# Binder mutations against a Moraxella winged helix-turn-helix protein

The target is a winged helix-turn-helix domain-containing protein from Moraxella.

Target sequence: MTQNQQILDYLMAGNTITPLEALERFGCFSLAARVYELKNTHGKPIQSKLIELPNGKRCAQYWLDRDYIAITSLKDQMGVNGVKSV

Starting binder sequence: NFSKEQVEKLIMLFRKQLRRYRENGGKFPEKIAEEVLEAVEKVKRTGSMKDIERAFALFDKFNEIVNNQ

A model of the two together, with the target as the first chain:
Amino acid sequence: MTQNQQILDYLMAGNTITPLEALERFGCFSLAARVYELKNTHGKPIQSKLIELPNGKRCAQYWLDRDYIAITSLKDQMGVNGVKSV
Amino acid sequence: NFSKEQVEKLIMLFRKQLRRYRENGGKFPEKIAEEVLEAVEKVKRTGSMKDIERAFALFDKFNEIVNNQ
């Protein structure tokens, strides 16, 4: 399973993700690069915002919209088209 | 087999998602959005897998356009 697929699955479960979480969970050293590919190559509408960490530094936080998750999950339940590799 | 509730939820989510994108203030691809809404109306009438598949294919095309702006 690719890091793109691992990250996508995690977001589809309703989770948010930060670079530290991606490293800890998936060994992903560049979450921004994976998100860029998911957005621009695979058309996944990943949202983002900057958050401030306790040390005063900023990092990105990413998620998928709840309605997108619902419609995509319904597509899978209805058996519409196979899942494409990311 | 699809329940009435599944089909109604699908239609509602398609319409809600298009409305949300229209409200975001960016360029809105009116032509593909009209095609999606027409496909949704056909799903409402028929509830068939073929019409549902077509609606999703058009919606995927819509999402590709809005995410590559």
């Amino acid at each position: 399973m690719t890091q793109n697929q691992q990250i996508l699955d995690y977001l589809m479960a309703g989770n948010t993700i930060t670079p530290l979480e991606a490293l800890e969970r998936f060994g992903c050293f560049s979450l921004a690069a994976r998100v860029y590919e998911l957005k621009n190559t695979h058309g996944k509408p990943i949202q983002s915002k900057l958050i401030e960490l306790p040390n005063g530094k900023r990092c990105a936080q990413y998620w998928l919209d709840r309605d997108y998750i619902a419609i995509t999950s319904l597509k899978d339940q209805m058996g519409v088209n196979g899942v494409k590799s990311v | 087999n699809f329940s009435k509730e599944q089909v109604e939820k699908l239609i509602m989510l398609f319409r809600k998602q298009l409305r949300r994108y229209r409200e975001n203030g960016g360029k809105f691809p009116e032509k593909i959005a009209e095609e999606v809404l027409e496909a949704v109306e056909k799903v409402k009438r028929t509830g068939s897998m073929k019409d549902i598949e077509r609606a999703f294919a058009l919606f995927d095309k819509f999402n590709e356009i809005v995410n590559n702006q």

Every structure and binding effect described here is computed, and none is measured.

## 1. L to V at position 13

Q: Evaluate L to V at binder position 13: better binder, worse binder, or equivalent?

A: Worse, by prediction. In the binder's first helix, L13 rests against target A70 and I71. Valine is shorter and less comfortable in a helix, which may explain the loss, but the mutant has no reliable modelled placement. The starting binder remains the parent sequence.

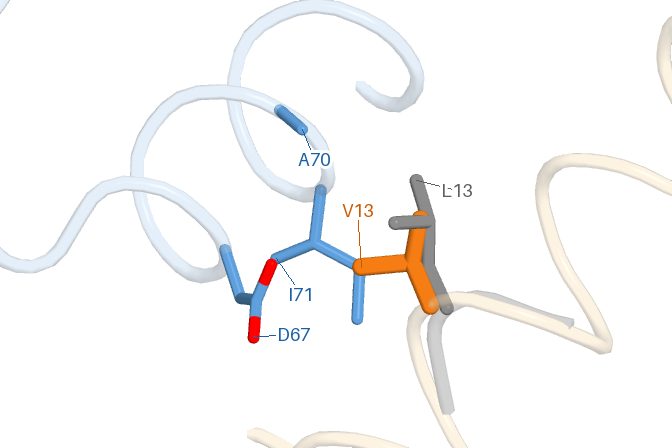
L (gray) to V (orange) at position 13, with target D67, A70 and I71 in blue. Only one of the repeated predictions is pictured each time, with dashes for its possible hydrogen bonds; some don't hold up in repeat predictions, and the text doesn't count them.

## 2. Q to L at position 17

Q: Would Q to L at position 17 make binding any different from the parent sequence's?

A: Yes, predicted binding is far stronger. Q17, in the first helix, only grazes target D65, D67 and Y68, whereas leucine settles against D67, Y68 and I71. It probably extends the nonpolar interface, outweighing a lost salt bridge between binder D60 and target K75. This mutant becomes the parent sequence.

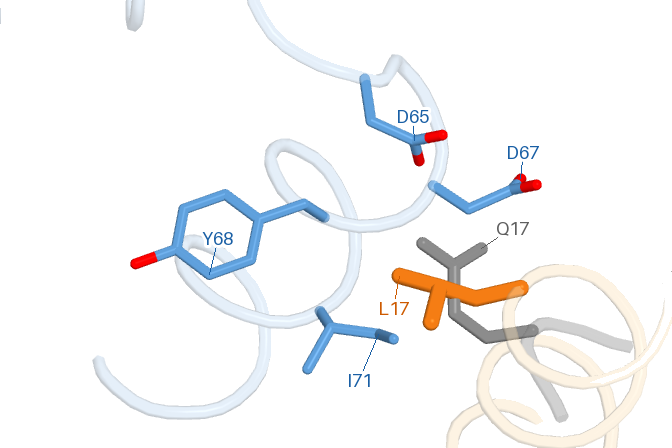
Q to L at position 17, with target D65, D67, Y68 and I71.

## 3. F to Y at position 2, L to V at position 13

Q: Is F to Y at position 2, with L to V at position 13, harmful or helpful?

A: Very harmful, the prediction says. In the parent sequence, loop residue F2 contacts target M78, and L13 contacts target A70 and I71. The mutant cannot be placed reliably. Valine already fares worse alone, but tyrosine's share is unknown.

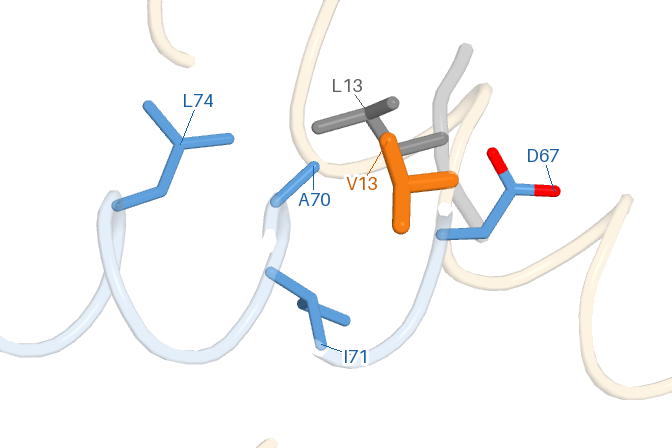
L to V at position 13, with target D67, A70, I71 and L74.

## 4. F to W at position 56

Q: Does F to W at position 56 give a better, worse or equivalent binder?

A: A far worse predicted binder. Either ring, on the third helix, meets target I71, K75 and V80. With tryptophan, however, binder I52 loses target M78 and binder F59 loses target I71, suggesting that the larger ring pries its neighbours away.

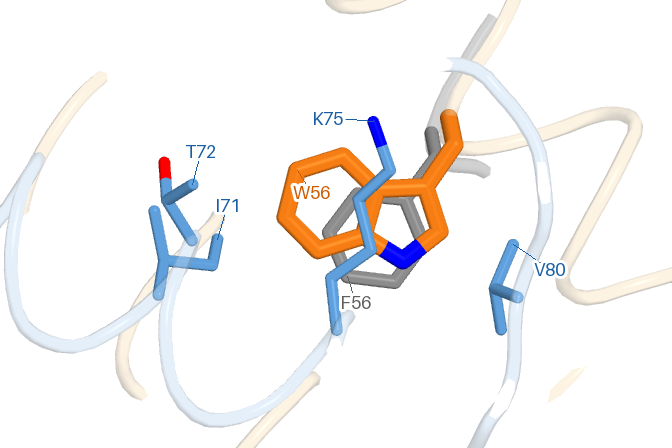
F to W at position 56, with target I71, T72, K75 and V80.

## 5. K to R at position 16

Q: Would K to R at position 16 leave the binder holding the target any differently?

A: Yes, more strongly, as computed. Both residues form a salt bridge from the first helix to target D67. Arginine's broad charged group may engage that acid better, despite lying near the positive target R66. Contacts also shift along the third helix, so the cause is uncertain. This mutant becomes the parent sequence.

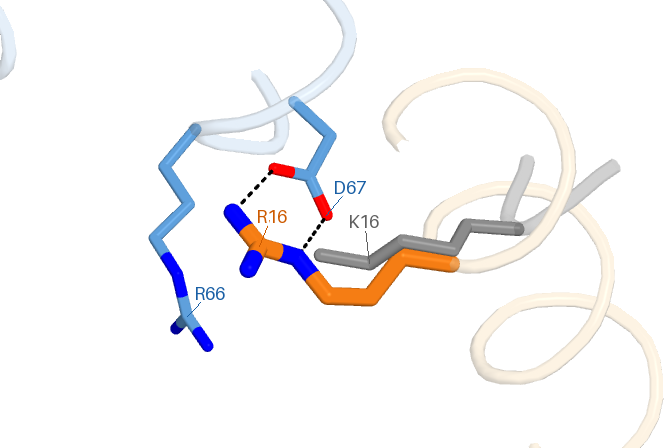
K to R at position 16, with target R66 and D67.

## 6. N to Y at position 1, L to I at position 13

Q: Is pairing N to Y at position 1 with L to I at position 13 harmful or helpful?

A: Harmful, in the prediction. Position 1 still only brushes target Q77 and M78, and isoleucine keeps leucine's contacts with target D67, A70 and I71. Binder Q6 does lose target L74. Branching near the backbone may suit position 13 poorly, as with valine, though this pair cannot isolate it.

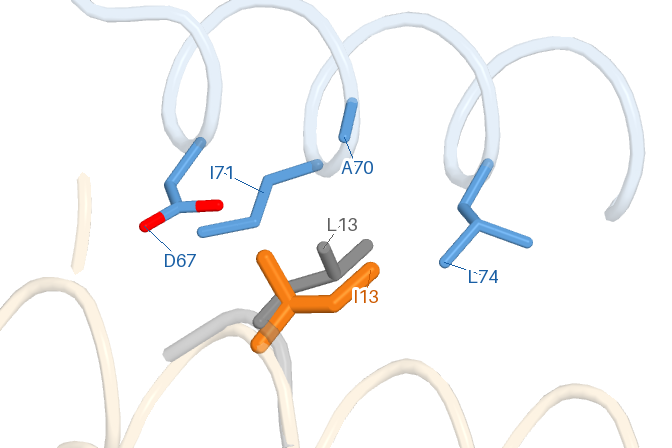
L to I at position 13, with target D67, A70, I71 and L74.

## 7. V to Y at position 7

Q: Evaluate V to Y at position 7: better, worse, or equivalent?

A: Far worse for predicted binding. V7, in the first helix, hardly reaches target M78, while tyrosine lies against it. Yet binder Q6, L10 and L17 lose target M78, I71 and Y68, respectively. The bulky ring seems to gain its contact by unsettling the helix's fit.

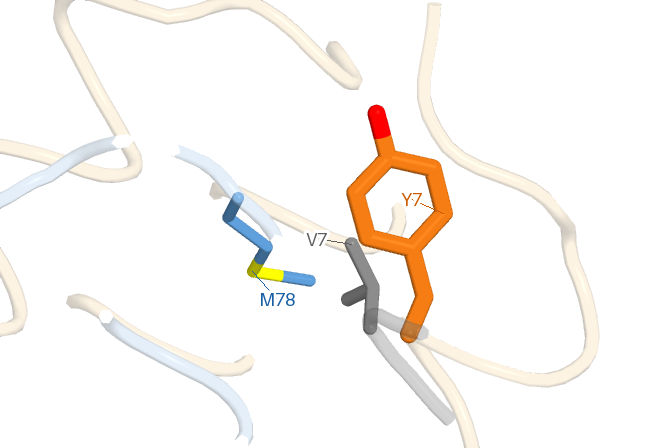
V to Y at position 7, with target M78.

## 8. N to Y at position 1

Q: Would N to Y at position 1, on its own, change binding?

A: No, predicted binding is essentially unchanged, and the parent sequence stays. Either terminal residue merely skims target Q77 and M78. This points to isoleucine at position 13 as the likely problem in mutant 6.

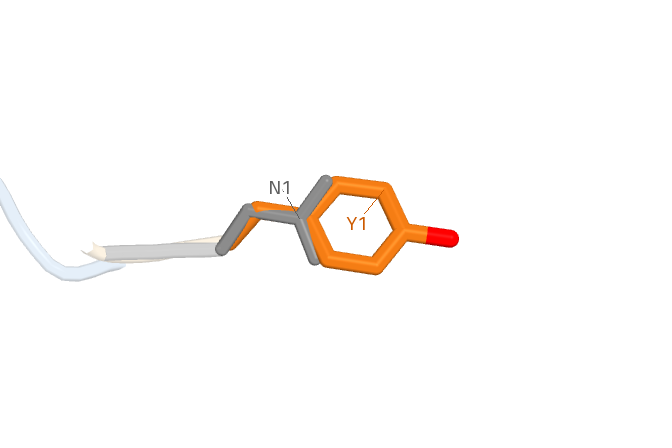
N to Y at position 1, with no target residue near enough to draw.

## 9. N to E at position 1, R to M at position 16

Q: Is N to E at position 1, with R to M at position 16, harmful or helpful?

A: Very harmful, as modelled. Binder E1 makes no lasting target contact, and uncharged M16 gives up the salt bridge to target D67, scarcely reaching it. Losing that charge pair is the likelier cause, although neither mutation is tried alone.

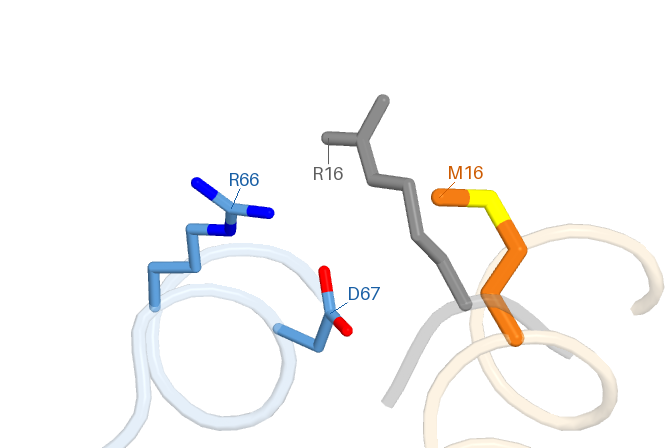
R to M at position 16, with target R66 and D67.

## 10. G to V at position 26, N to A at position 67

Q: Take G to V at position 26 with N to A at position 67: better, worse, or equivalent?

A: A better predicted binder. Loop residue G26 has no stable target contact, while valine lightly touches target Q47. On the third helix, alanine gives up asparagine's hydrogen bonds to the backbone of target K39 and K44, but keeps contact with K39 and adds G43. Either mutation could be responsible, and both enter the parent sequence.

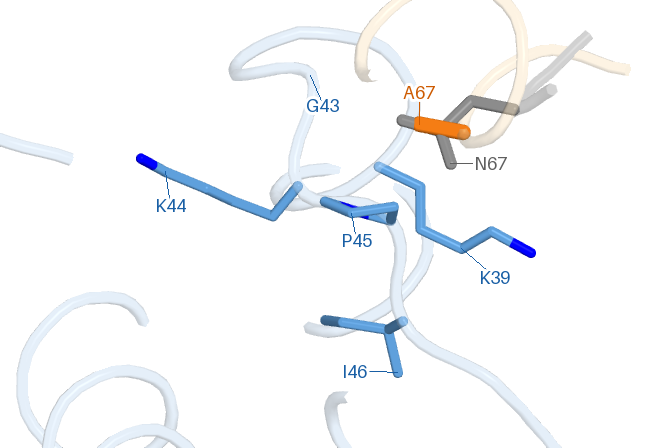
N to A at position 67, with target K39, G43, K44, P45 and I46.

## 11. V to L at position 26

Q: Would V to L at position 26 alter how the binder holds the target?

A: No, hardly at all in the prediction. Leucine reaches from the loop to make fuller contact with target Q47, but covering a polar side chain with a nonpolar one may earn little. V26 stays.

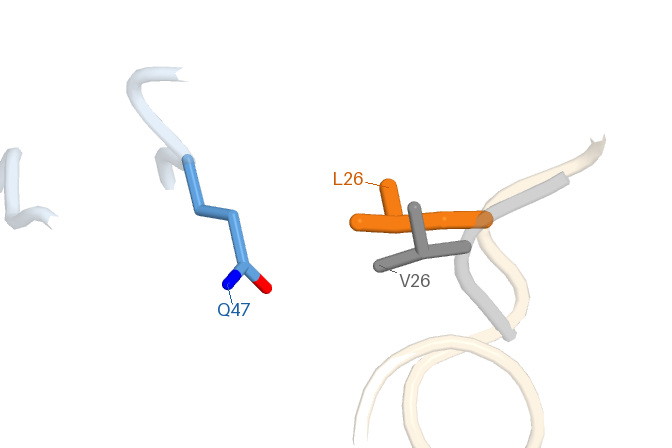
V to L at position 26, with target Q47.

## 12. E to D at position 64

Q: Is E to D at position 64 harmful or helpful?

A: Neither, by computation. Both acids, on the third helix, only graze target G43, so shortening the side chain probably has little to disturb. E64 stays.

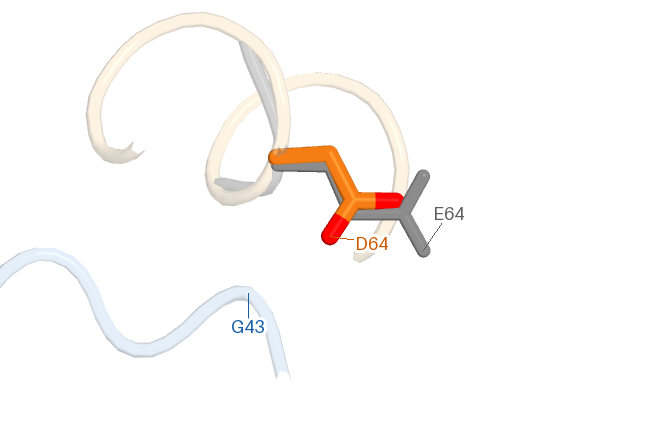
E to D at position 64, with target G43.

## 13. N to S at position 63

Q: Evaluate N to S at position 63: better binder, worse binder, or equivalent?

A: Equivalent, as predicted. N63, on the third helix, lies against target P45 and Y68, and serine keeps only P45. Binder A67 gains target K44 and P45, which may compensate. N63 stays.

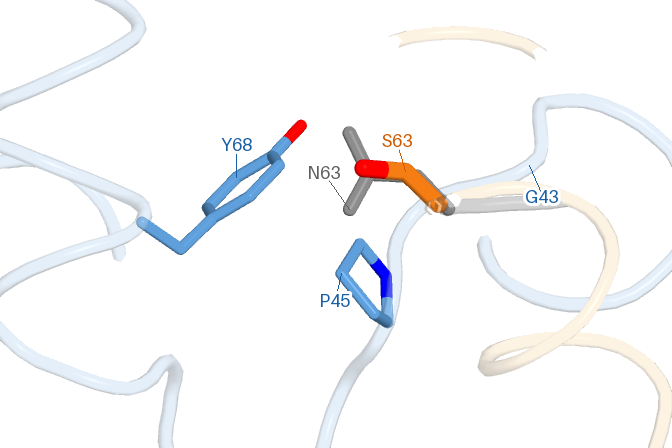
N to S at position 63, with target G43, P45 and Y68.

## 14. N to Q at position 68

Q: Would a mutant with N to Q at position 68 bind differently from the parent sequence?

A: No, it is expected to bind about equally. N68, near the binder's end, rests on target N40, while the longer glutamine only brushes it. That contact appears to matter little. N68 stays.

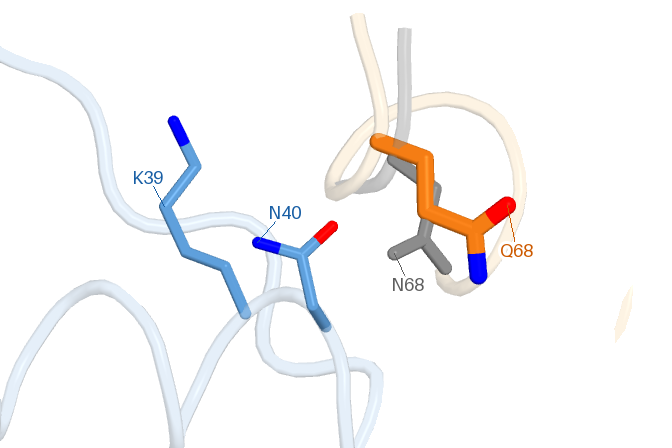
N to Q at position 68, with target K39 and N40.

## 15. V to A at position 7

Q: Is V to A at position 7 harmful or helpful?

A: Neither, the prediction suggests. Alanine loses valine's faint contact with target M78. Given the tyrosine result, this position seems to need a modest size more than a contact. V7 stays.

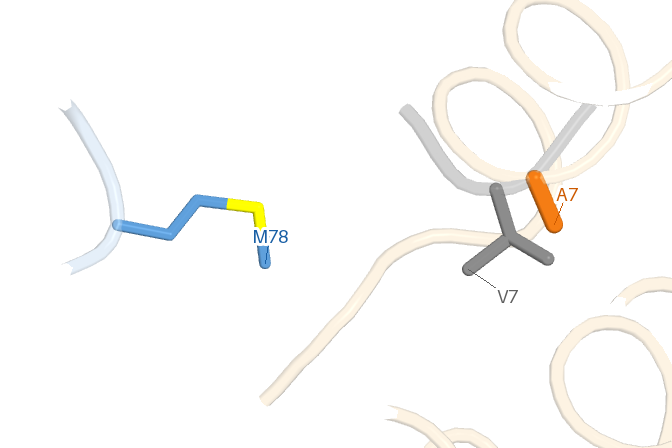
V to A at position 7, with target M78.

## 16. F to L at position 59

Q: Does F to L at position 59 make the binder better, worse, or equivalent?

A: Equivalent in computed binding. F59, on the third helix, meets target Y68 and I71, whereas leucine only skims I71. New contacts, from binder L10 to target L74 and binder A67 to target K44 and P45, may offset this. F59 stays.

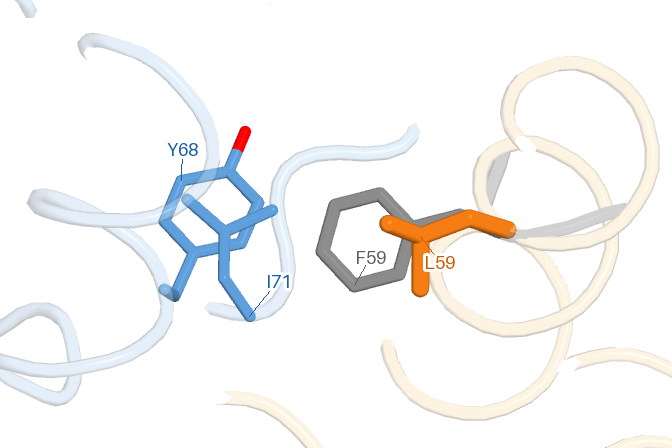
F to L at position 59, with target Y68 and I71.

## What this target wants from a binder

The best design is mutant 10, predicted to bind far better than the start, with a confidently modelled interface. It carries K to R at position 16, Q to L at position 17, G to V at position 26 and N to A at position 67.

Final sequence: NFSKEQVEKLIMLFRRLLRRYRENGVKFPEKIAEEVLEAVEKVKRTGSMKDIERAFALFDKFNEIVANQ

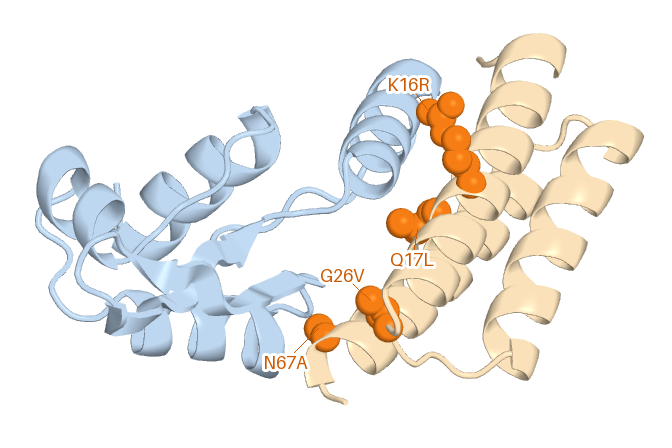
The final complex, with the target pale blue, the binder pale orange and side chains that differ from the start as orange spheres.

The predictions favor a nonpolar face against the target helix bearing A70, I71 and M78. Leucine is preferred at binder positions 13 and 17, and phenylalanine at 56, with F2, L10, F14 and I52 adding contacts. Alongside, they favor positive charge: binder R16 pairs with target D67, and binder R20, never varied, with target D65 and D67. Valine at 26 and alanine at 67 are favored as a pair, while binder positions 1, 26, 59, 63, 64 and 68 tolerate the single mutations tried.

The predictions argue against branching near the backbone at position 13, oversized rings at 7 and 56, and probably losing the charge at 16. A larger side chain can keep or gain contacts of its own while costing its neighbours theirs.